Side-chain edits in a nanobody directed at ATP synthase subunit F

The site on ATP synthase subunit F from Thermoproteota posed a problem of mixed chemistry. Nonpolar leucines and valines lay among charged arginines, so a binder covering it had to balance burying the former against stripping water from the latter. All structures and binding effects described here were inferred by computation, and none was observed experimentally.

Target sequence: MAARRVVVVADTYTVYAFRLLGVEGYSVNSPREAARVVESLIPREDVGLVLLSAEYFDEAREAVDRFRRARSDAVIARLPTVREPGRPMDVQRELLRALGMG

Starting nanobody (VHH) sequence: QVQLQESGGGLVQAGGSLRLSCAASGQTSSINSMGWFRQAPGKEREFVALISLSSGKTYYADSVQGRFTISRDNAETTVYLQMNSLKPEDTAVYYCAAFVIRRGPIVGLTFYWGQGTQVTVSS

Predicted structure:
């Protein structure tokens, strides 16, 4: 059995938080950037799960659909945006929540 | 490394039940959570259920909420998926997954798939 990687595509703050758990992250600032990153992940056969920020998911839908068609062995899921001033992000909770929203 | 072995799949009539098992072996103390994904023919692999091995908290896809229950064996690294009120759309290969967080100079989140077990729900 081969180990698979989890990758997050989101805003910089979210990416930084996930990196503390060792999740490979790509910081993006627009739906176009998000779409380009998602497409660049298609040939990454070591990637099994992509978490894409919910704020970009719908506008990057063409790229998401392309990923899904090309990578039936992988999952791309929405990552809900949680912004609570003065509170650090609970990354493990958000990972599990994203998996449950799929 | 981690190895996963699924069992319990089979053929069942709609409305029936099955219980899937996944036994983990190898470096199992490093596993943070375990769960199940499924893949129907011609469809993408999708999330089904997940359990945190540290907290016991469970998560389910909307499509299975209330019908499926994930649980774990306290004595061994084994998780179960109790599937009740099965529907033809539940027909798929079910894959066990284990998520591992490595600590150290190179921190990484990886996961492992099992080989899958076929579940077929006939109408």

Residues were numbered sequentially along each chain, without an antibody numbering scheme. All edits were in the binder's complementarity-determining regions (CDRs), and each variant was made from and compared with the current lead, initially the starting design.

(1) Val107His/Phe111Gln made two nonpolar CDR3 residues polar. The starting design could not be placed reliably on the target, so none of its residues had assignable partners. The pair was computed to be unfavorable. The variant's placement was also uncertain, leaving no structural explanation.

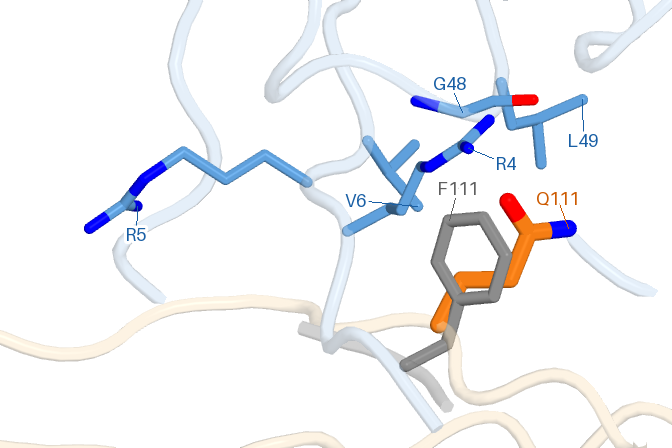
Phe111Gln is shown with the old side chain in gray, the new one in orange, and target Arg4, Arg5, Val6, Gly48 and Leu49 in blue. In every panel, a dashed line is a polar contact in that particular model; the text goes by what most predictions agree on, which may be fewer bonds.

(2) Tyr59Trp/Phe111Trp enlarged one aromatic side chain in CDR2 and another in CDR3. These edits were expected to hurt. The indole rings offered more surface for packing, but no well-defined complex emerged.

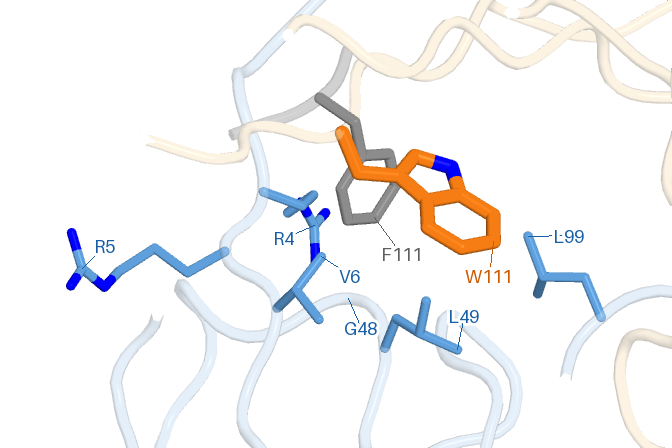
Phe111Trp is shown with target Arg4, Val6, Leu49 and Leu99.

(3) Tyr59Leu/Phe111Ser replaced the same two rings with an aliphatic side chain and a small hydroxyl-bearing one. The computed effect was unfavorable, and the binding mode remained unresolved.

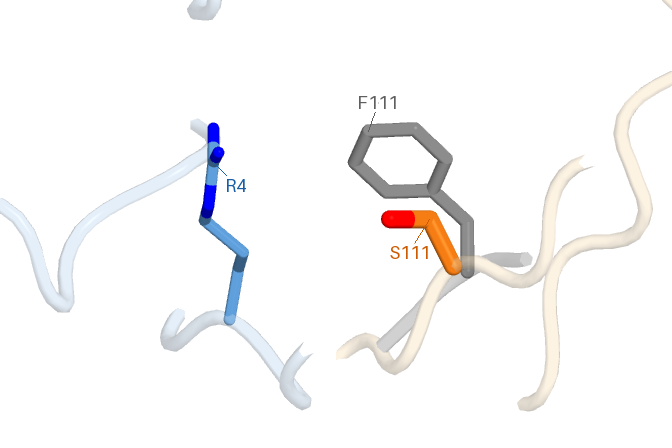
Phe111Ser is shown with target Arg4, the old binder superimposed on the new pose.

(4) Leu109Val shortened a CDR3 side chain by one carbon and moved its branch next to the backbone. It was computed to be about neutral and was not retained. The conserved nonpolar character may explain this, although no contacts could be assigned.

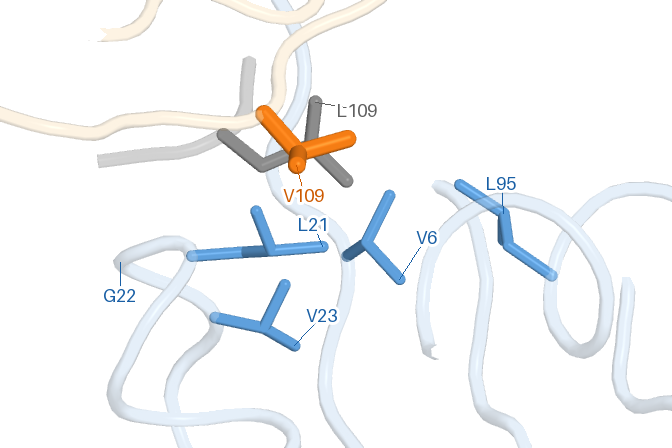
Leu109Val is shown with target Val6, Leu21, Val23 and Leu95.

(5) Gly108Leu/Leu109Asp added bulk at a flexible CDR3 position and a negative charge beside it. The combination was expected to hurt. Without a dependable model of the complex, the effects of bulk and charge remained unclear.

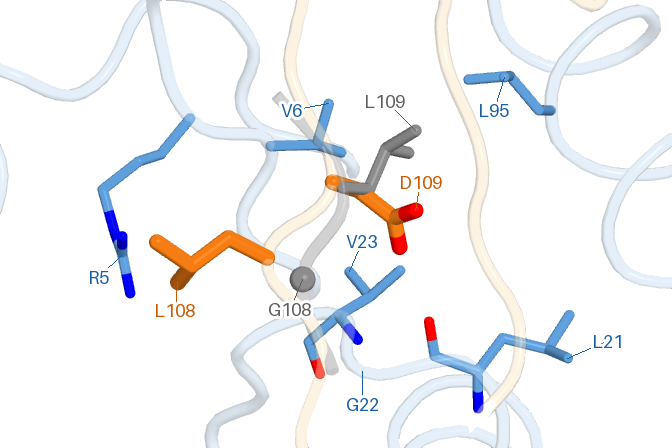
Gly108Leu/Leu109Asp is shown with target Val6, Leu21, Gly22 and Val23.

(6) Val107Leu/Phe111Ser lengthened one CDR3 side chain and removed the ring from another. This was computed to be unfavorable, with the nanobody's position still unsettled.

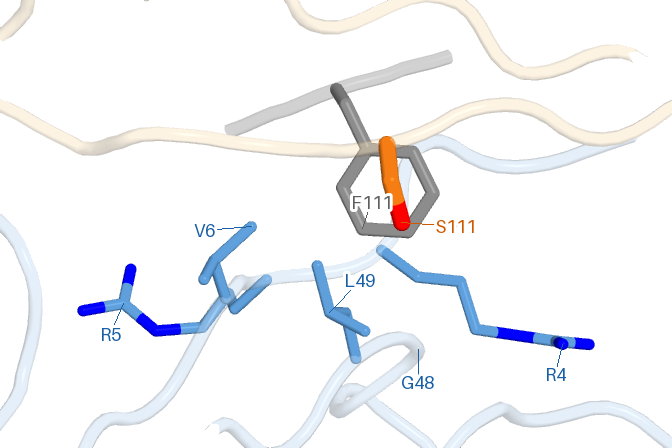
Phe111Ser is shown with target Arg4, Val6, Gly48 and Leu49.

(7) Ser54Asp/Phe99Ser put a carboxylate in CDR2 and exchanged a CDR3 ring for a small polar group. Together they were expected to hurt. Lost nonpolar surface was a possible cause, but there were no trustworthy contacts to support it.

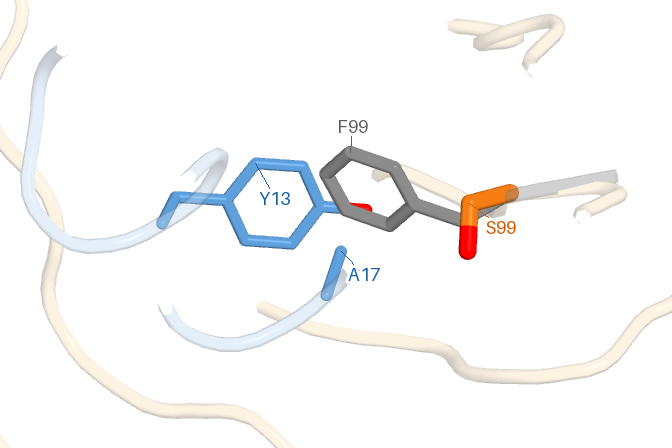
Phe99Ser is shown with target Tyr13 and Ala17, the old binder superimposed on the new pose.

(8) Tyr59Trp/Phe111Glu combined a larger CDR2 ring with an acidic CDR3 residue. The result was computed to be unfavorable, and the geometry was too uncertain to show why.

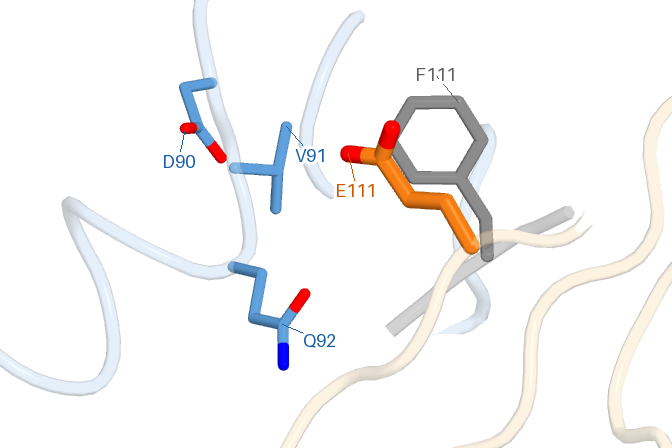
Phe111Glu is shown with target Asp90, Val91 and Gln92, the old binder superimposed on the new pose.

(9) Phe111Trp/Tyr112Phe kept both CDR3 positions aromatic, enlarging the first and removing the hydroxyl from the second. The edits were expected to hurt, and again no interface could be defined.

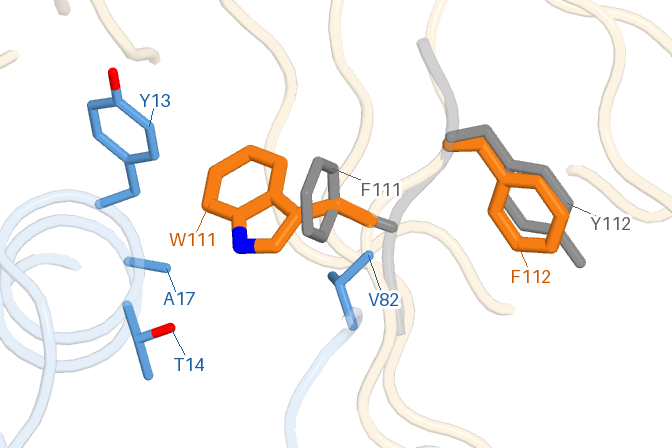
Phe111Trp/Tyr112Phe is shown with target Tyr13, Thr14, Ala17 and Val82, the old binder superimposed on the new pose.

(10) Leu109Phe/Phe111Ala in effect moved a phenyl ring two positions earlier in CDR3. The move was computed to be unfavorable and gave no reliable placement. The starting design remained the current lead.

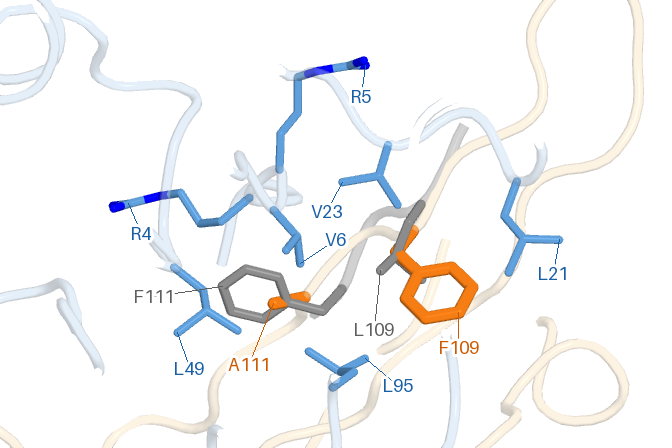
Leu109Phe/Phe111Ala is shown with target Val6, Leu21, Val23, Leu49 and Leu95.

(11) Leu50Met/Val107Pro introduced a flexible thioether in CDR2 and a backbone-constraining ring in CDR3, at positions with no known partners. The pair was computed to be favorable and became the current lead. Contacts could now be assigned: binder Met50 grazed target Leu96 and Leu99, and binder Pro107 grazed target Gly22. Such light contacts hardly explained the gain. Proline may have helped organize the loop, but neither edit was tested alone.

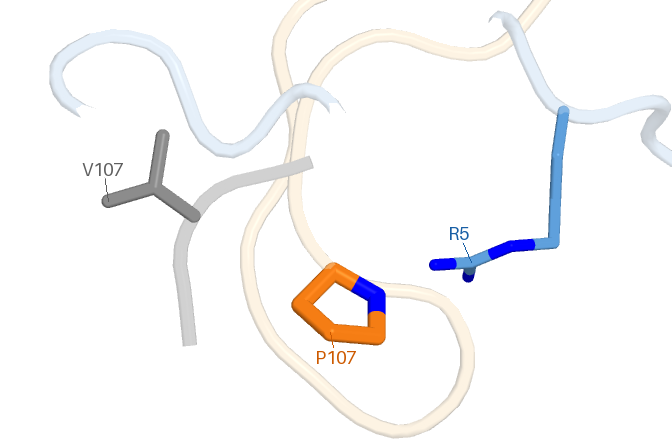
Val107Pro is shown with target Arg5, the old binder superimposed on the new pose.

(12) Phe111Leu/Tyr112Met removed two CDR3 rings. Phe111 had rested against target Arg4, Val6, Gly48 and Leu49 and formed a backbone-to-backbone hydrogen bond with Arg4, while Tyr112 had covered target Met1, Ala2 and Ala3. The edits were expected to help, and both were carried forward. Leu111 kept only the hydrogen bond, and Met112 packed only against Ala3. This reduced packing did not account for the improvement.

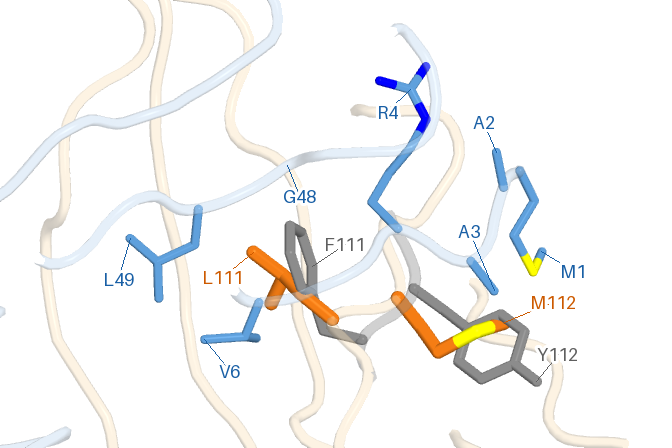
Phe111Leu/Tyr112Met is shown with target Met1, Ala3, Arg4, Val6 and Leu49.

(13) Ser33Lys/Tyr59Asp placed charges in CDR1 and CDR2. Ser33 had lightly touched target Leu96, and Tyr59 had lain against Leu96 and Arg97 in a target helix. The variant was computed to be strongly unfavorable and was discarded. It no longer had a well-defined binding mode. Although aspartate could in principle pair with Arg97, losing the ring or bringing charges near Leu96 plausibly cost more.

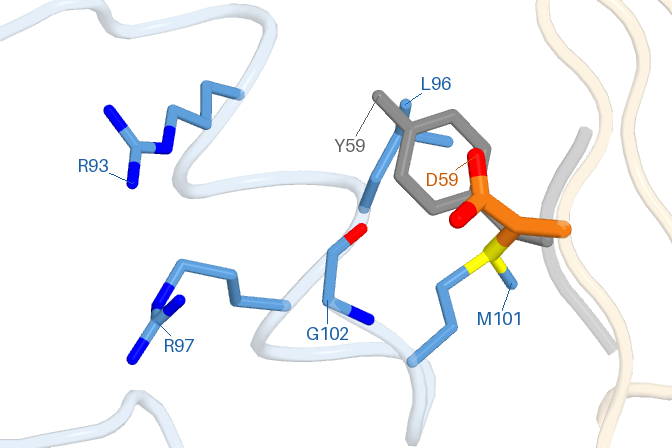
Tyr59Asp is shown with target Arg93, Leu96 and Arg97.

(14) Gly108Ser added a small side chain where CDR3 brushed target Leu21 and Gly22. This single edit was expected to help and entered the current lead. Ser108 made the same marginal contacts, so the benefit may have come from reduced backbone flexibility.

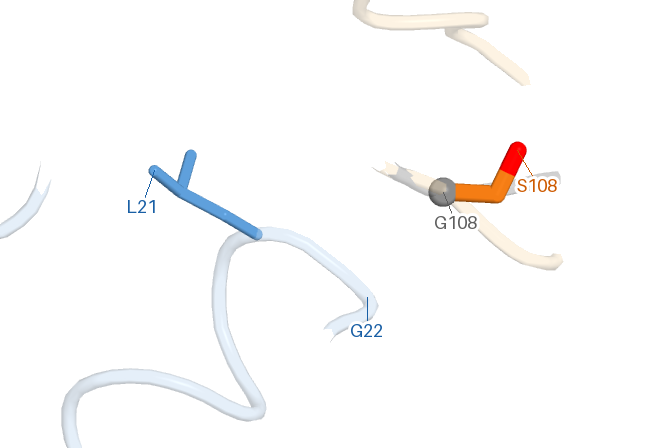
Gly108Ser is shown with target Leu21 and Gly22.

(15) Thr110Glu put a longer, acidic side chain at a CDR3 position that packed against target Ala3. It was computed to be unfavorable, and threonine stayed. Glu110 still met Ala3 but gained no salt bridge with neighboring target Arg4. Beta-branched threonine may have better suited an extended backbone alongside this target strand.

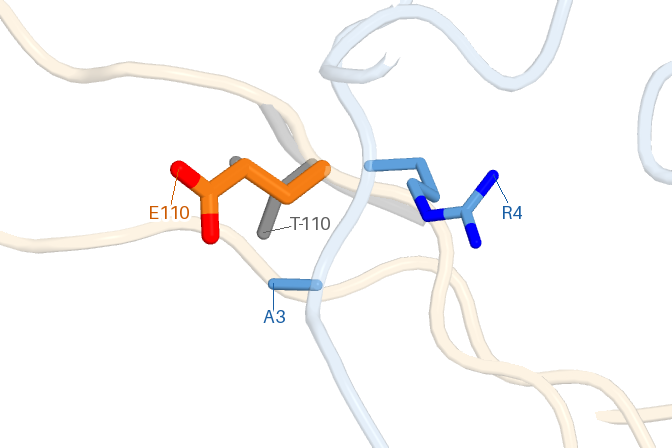
Thr110Glu is shown with target Ala3 and Arg4.

(16) Tyr59Arg/Pro107Phe replaced the CDR2 tyrosine lying on target Leu96 and Arg97 and the CDR3 proline skimming target Leu20, Leu21 and Gly22. The pair was expected to hurt substantially and was dropped. Arg59 kept the tyrosine's partners, Phe107 packed against Leu21, and binder Trp113 gained contact with target Val75. However, binder Ser33 and Phe99 lost their packing against Leu96, and binder Arg45 lost its backbone hydrogen bond with target Ser72. Repulsion from Arg97 or a reshaped CDR3 could have shifted the wider interface.

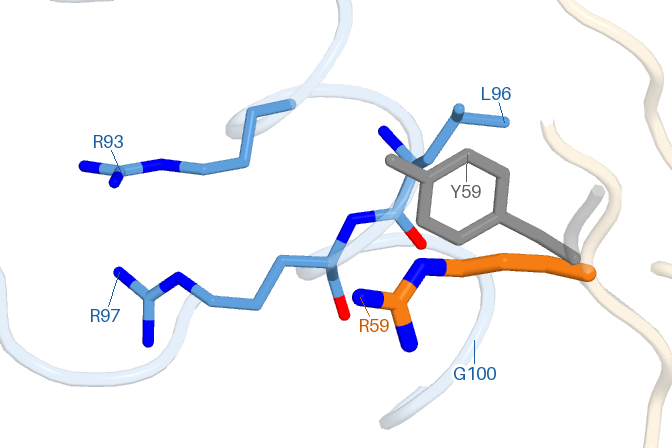
Tyr59Arg is shown with target Arg93, Leu96, Arg97 and Gly100.

(17) Asn32Ser/Met112Tyr shortened a CDR1 residue that rested on target Gln92 and restored the original CDR3 tyrosine, where methionine by then contacted target Met1, Ala2 and Ala3. The combination was computed to be favorable and was kept. Ser32 only grazed Gln92, and Tyr112 packed against Ala3 alone. Elsewhere, binder Ile101 gained packing against target Leu21, binder Ser108 formed a backbone hydrogen bond with that leucine, and binder Leu111 reached target Gly48. Better seating of CDR3 was a likely reason, though it could not be attributed to either edit.

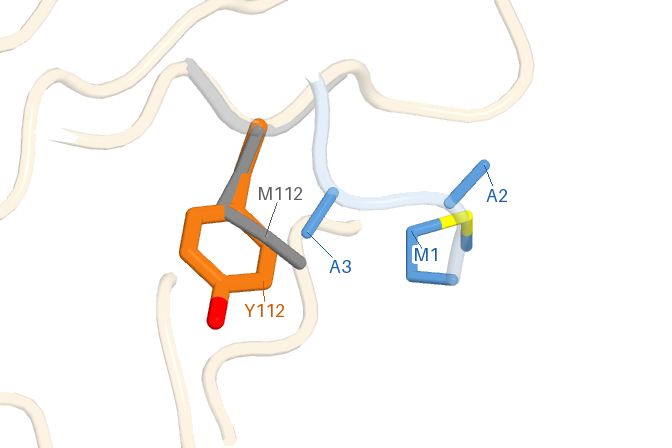
Met112Tyr is shown with target Met1, Ala2 and Ala3.

Variant 17 was the best design overall and was computed to be far more favorable than the start. It carried Asn32Ser/Leu50Met/Val107Pro/Gly108Ser/Phe111Leu, and its interface was predicted with confidence.

Final sequence: QVQLQESGGGLVQAGGSLRLSCAASGQTSSISSMGWFRQAPGKEREFVAMISLSSGKTYYADSVQGRFTISRDNAETTVYLQMNSLKPEDTAVYYCAAFVIRRGPIPSLTLYWGQGTQVTVSS

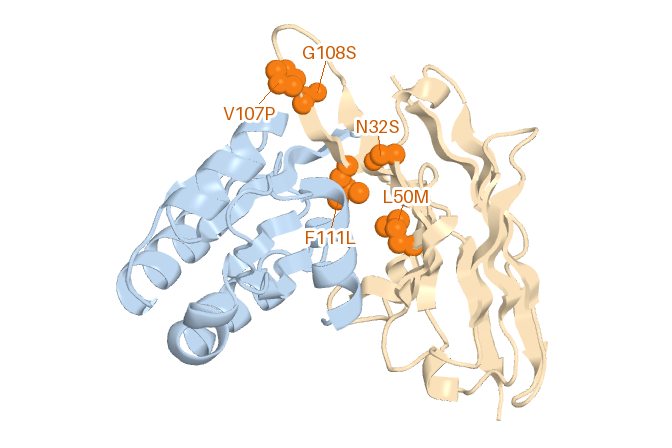
The final complex is shown with the target in pale blue, the binder in pale orange, and side chains that differ from the start as orange spheres.

Taken together, the predictions favored nonpolar coverage of the target's aliphatic surface, edged by backbone hydrogen bonds. Binder Phe99 lay against target Val6, Leu49, Leu95, Leu96 and Leu99, and binder Leu109 against target Val6, Val23 and Leu95. Binder Ser33, Met50 and Tyr59 met target Leu96, while binder Ile101 and Pro107 met target Leu21. The binder backbone bonded to Leu21 through residues 108 and 109, and to target Arg4 through residue 111. The unedited framework also contributed: Phe37 and Phe47 covered target Leu99, Gln39 and Arg45 hydrogen-bonded to target Ser72, and Glu44 formed a salt bridge with target Arg68.

The favored binder therefore had aromatic residues at 59 and 99, nonpolar ones at 50, 101, 109 and 111, proline at 107, serine at 108 and threonine at 110. Only the last two preferences were isolated by single edits. The predictions disfavored glutamate at 110 and, on the less direct evidence of paired edits, charges at 33 and 59 facing target Leu96, polar replacements at 99 and 109, and alanine, tryptophan or polar residues at 111.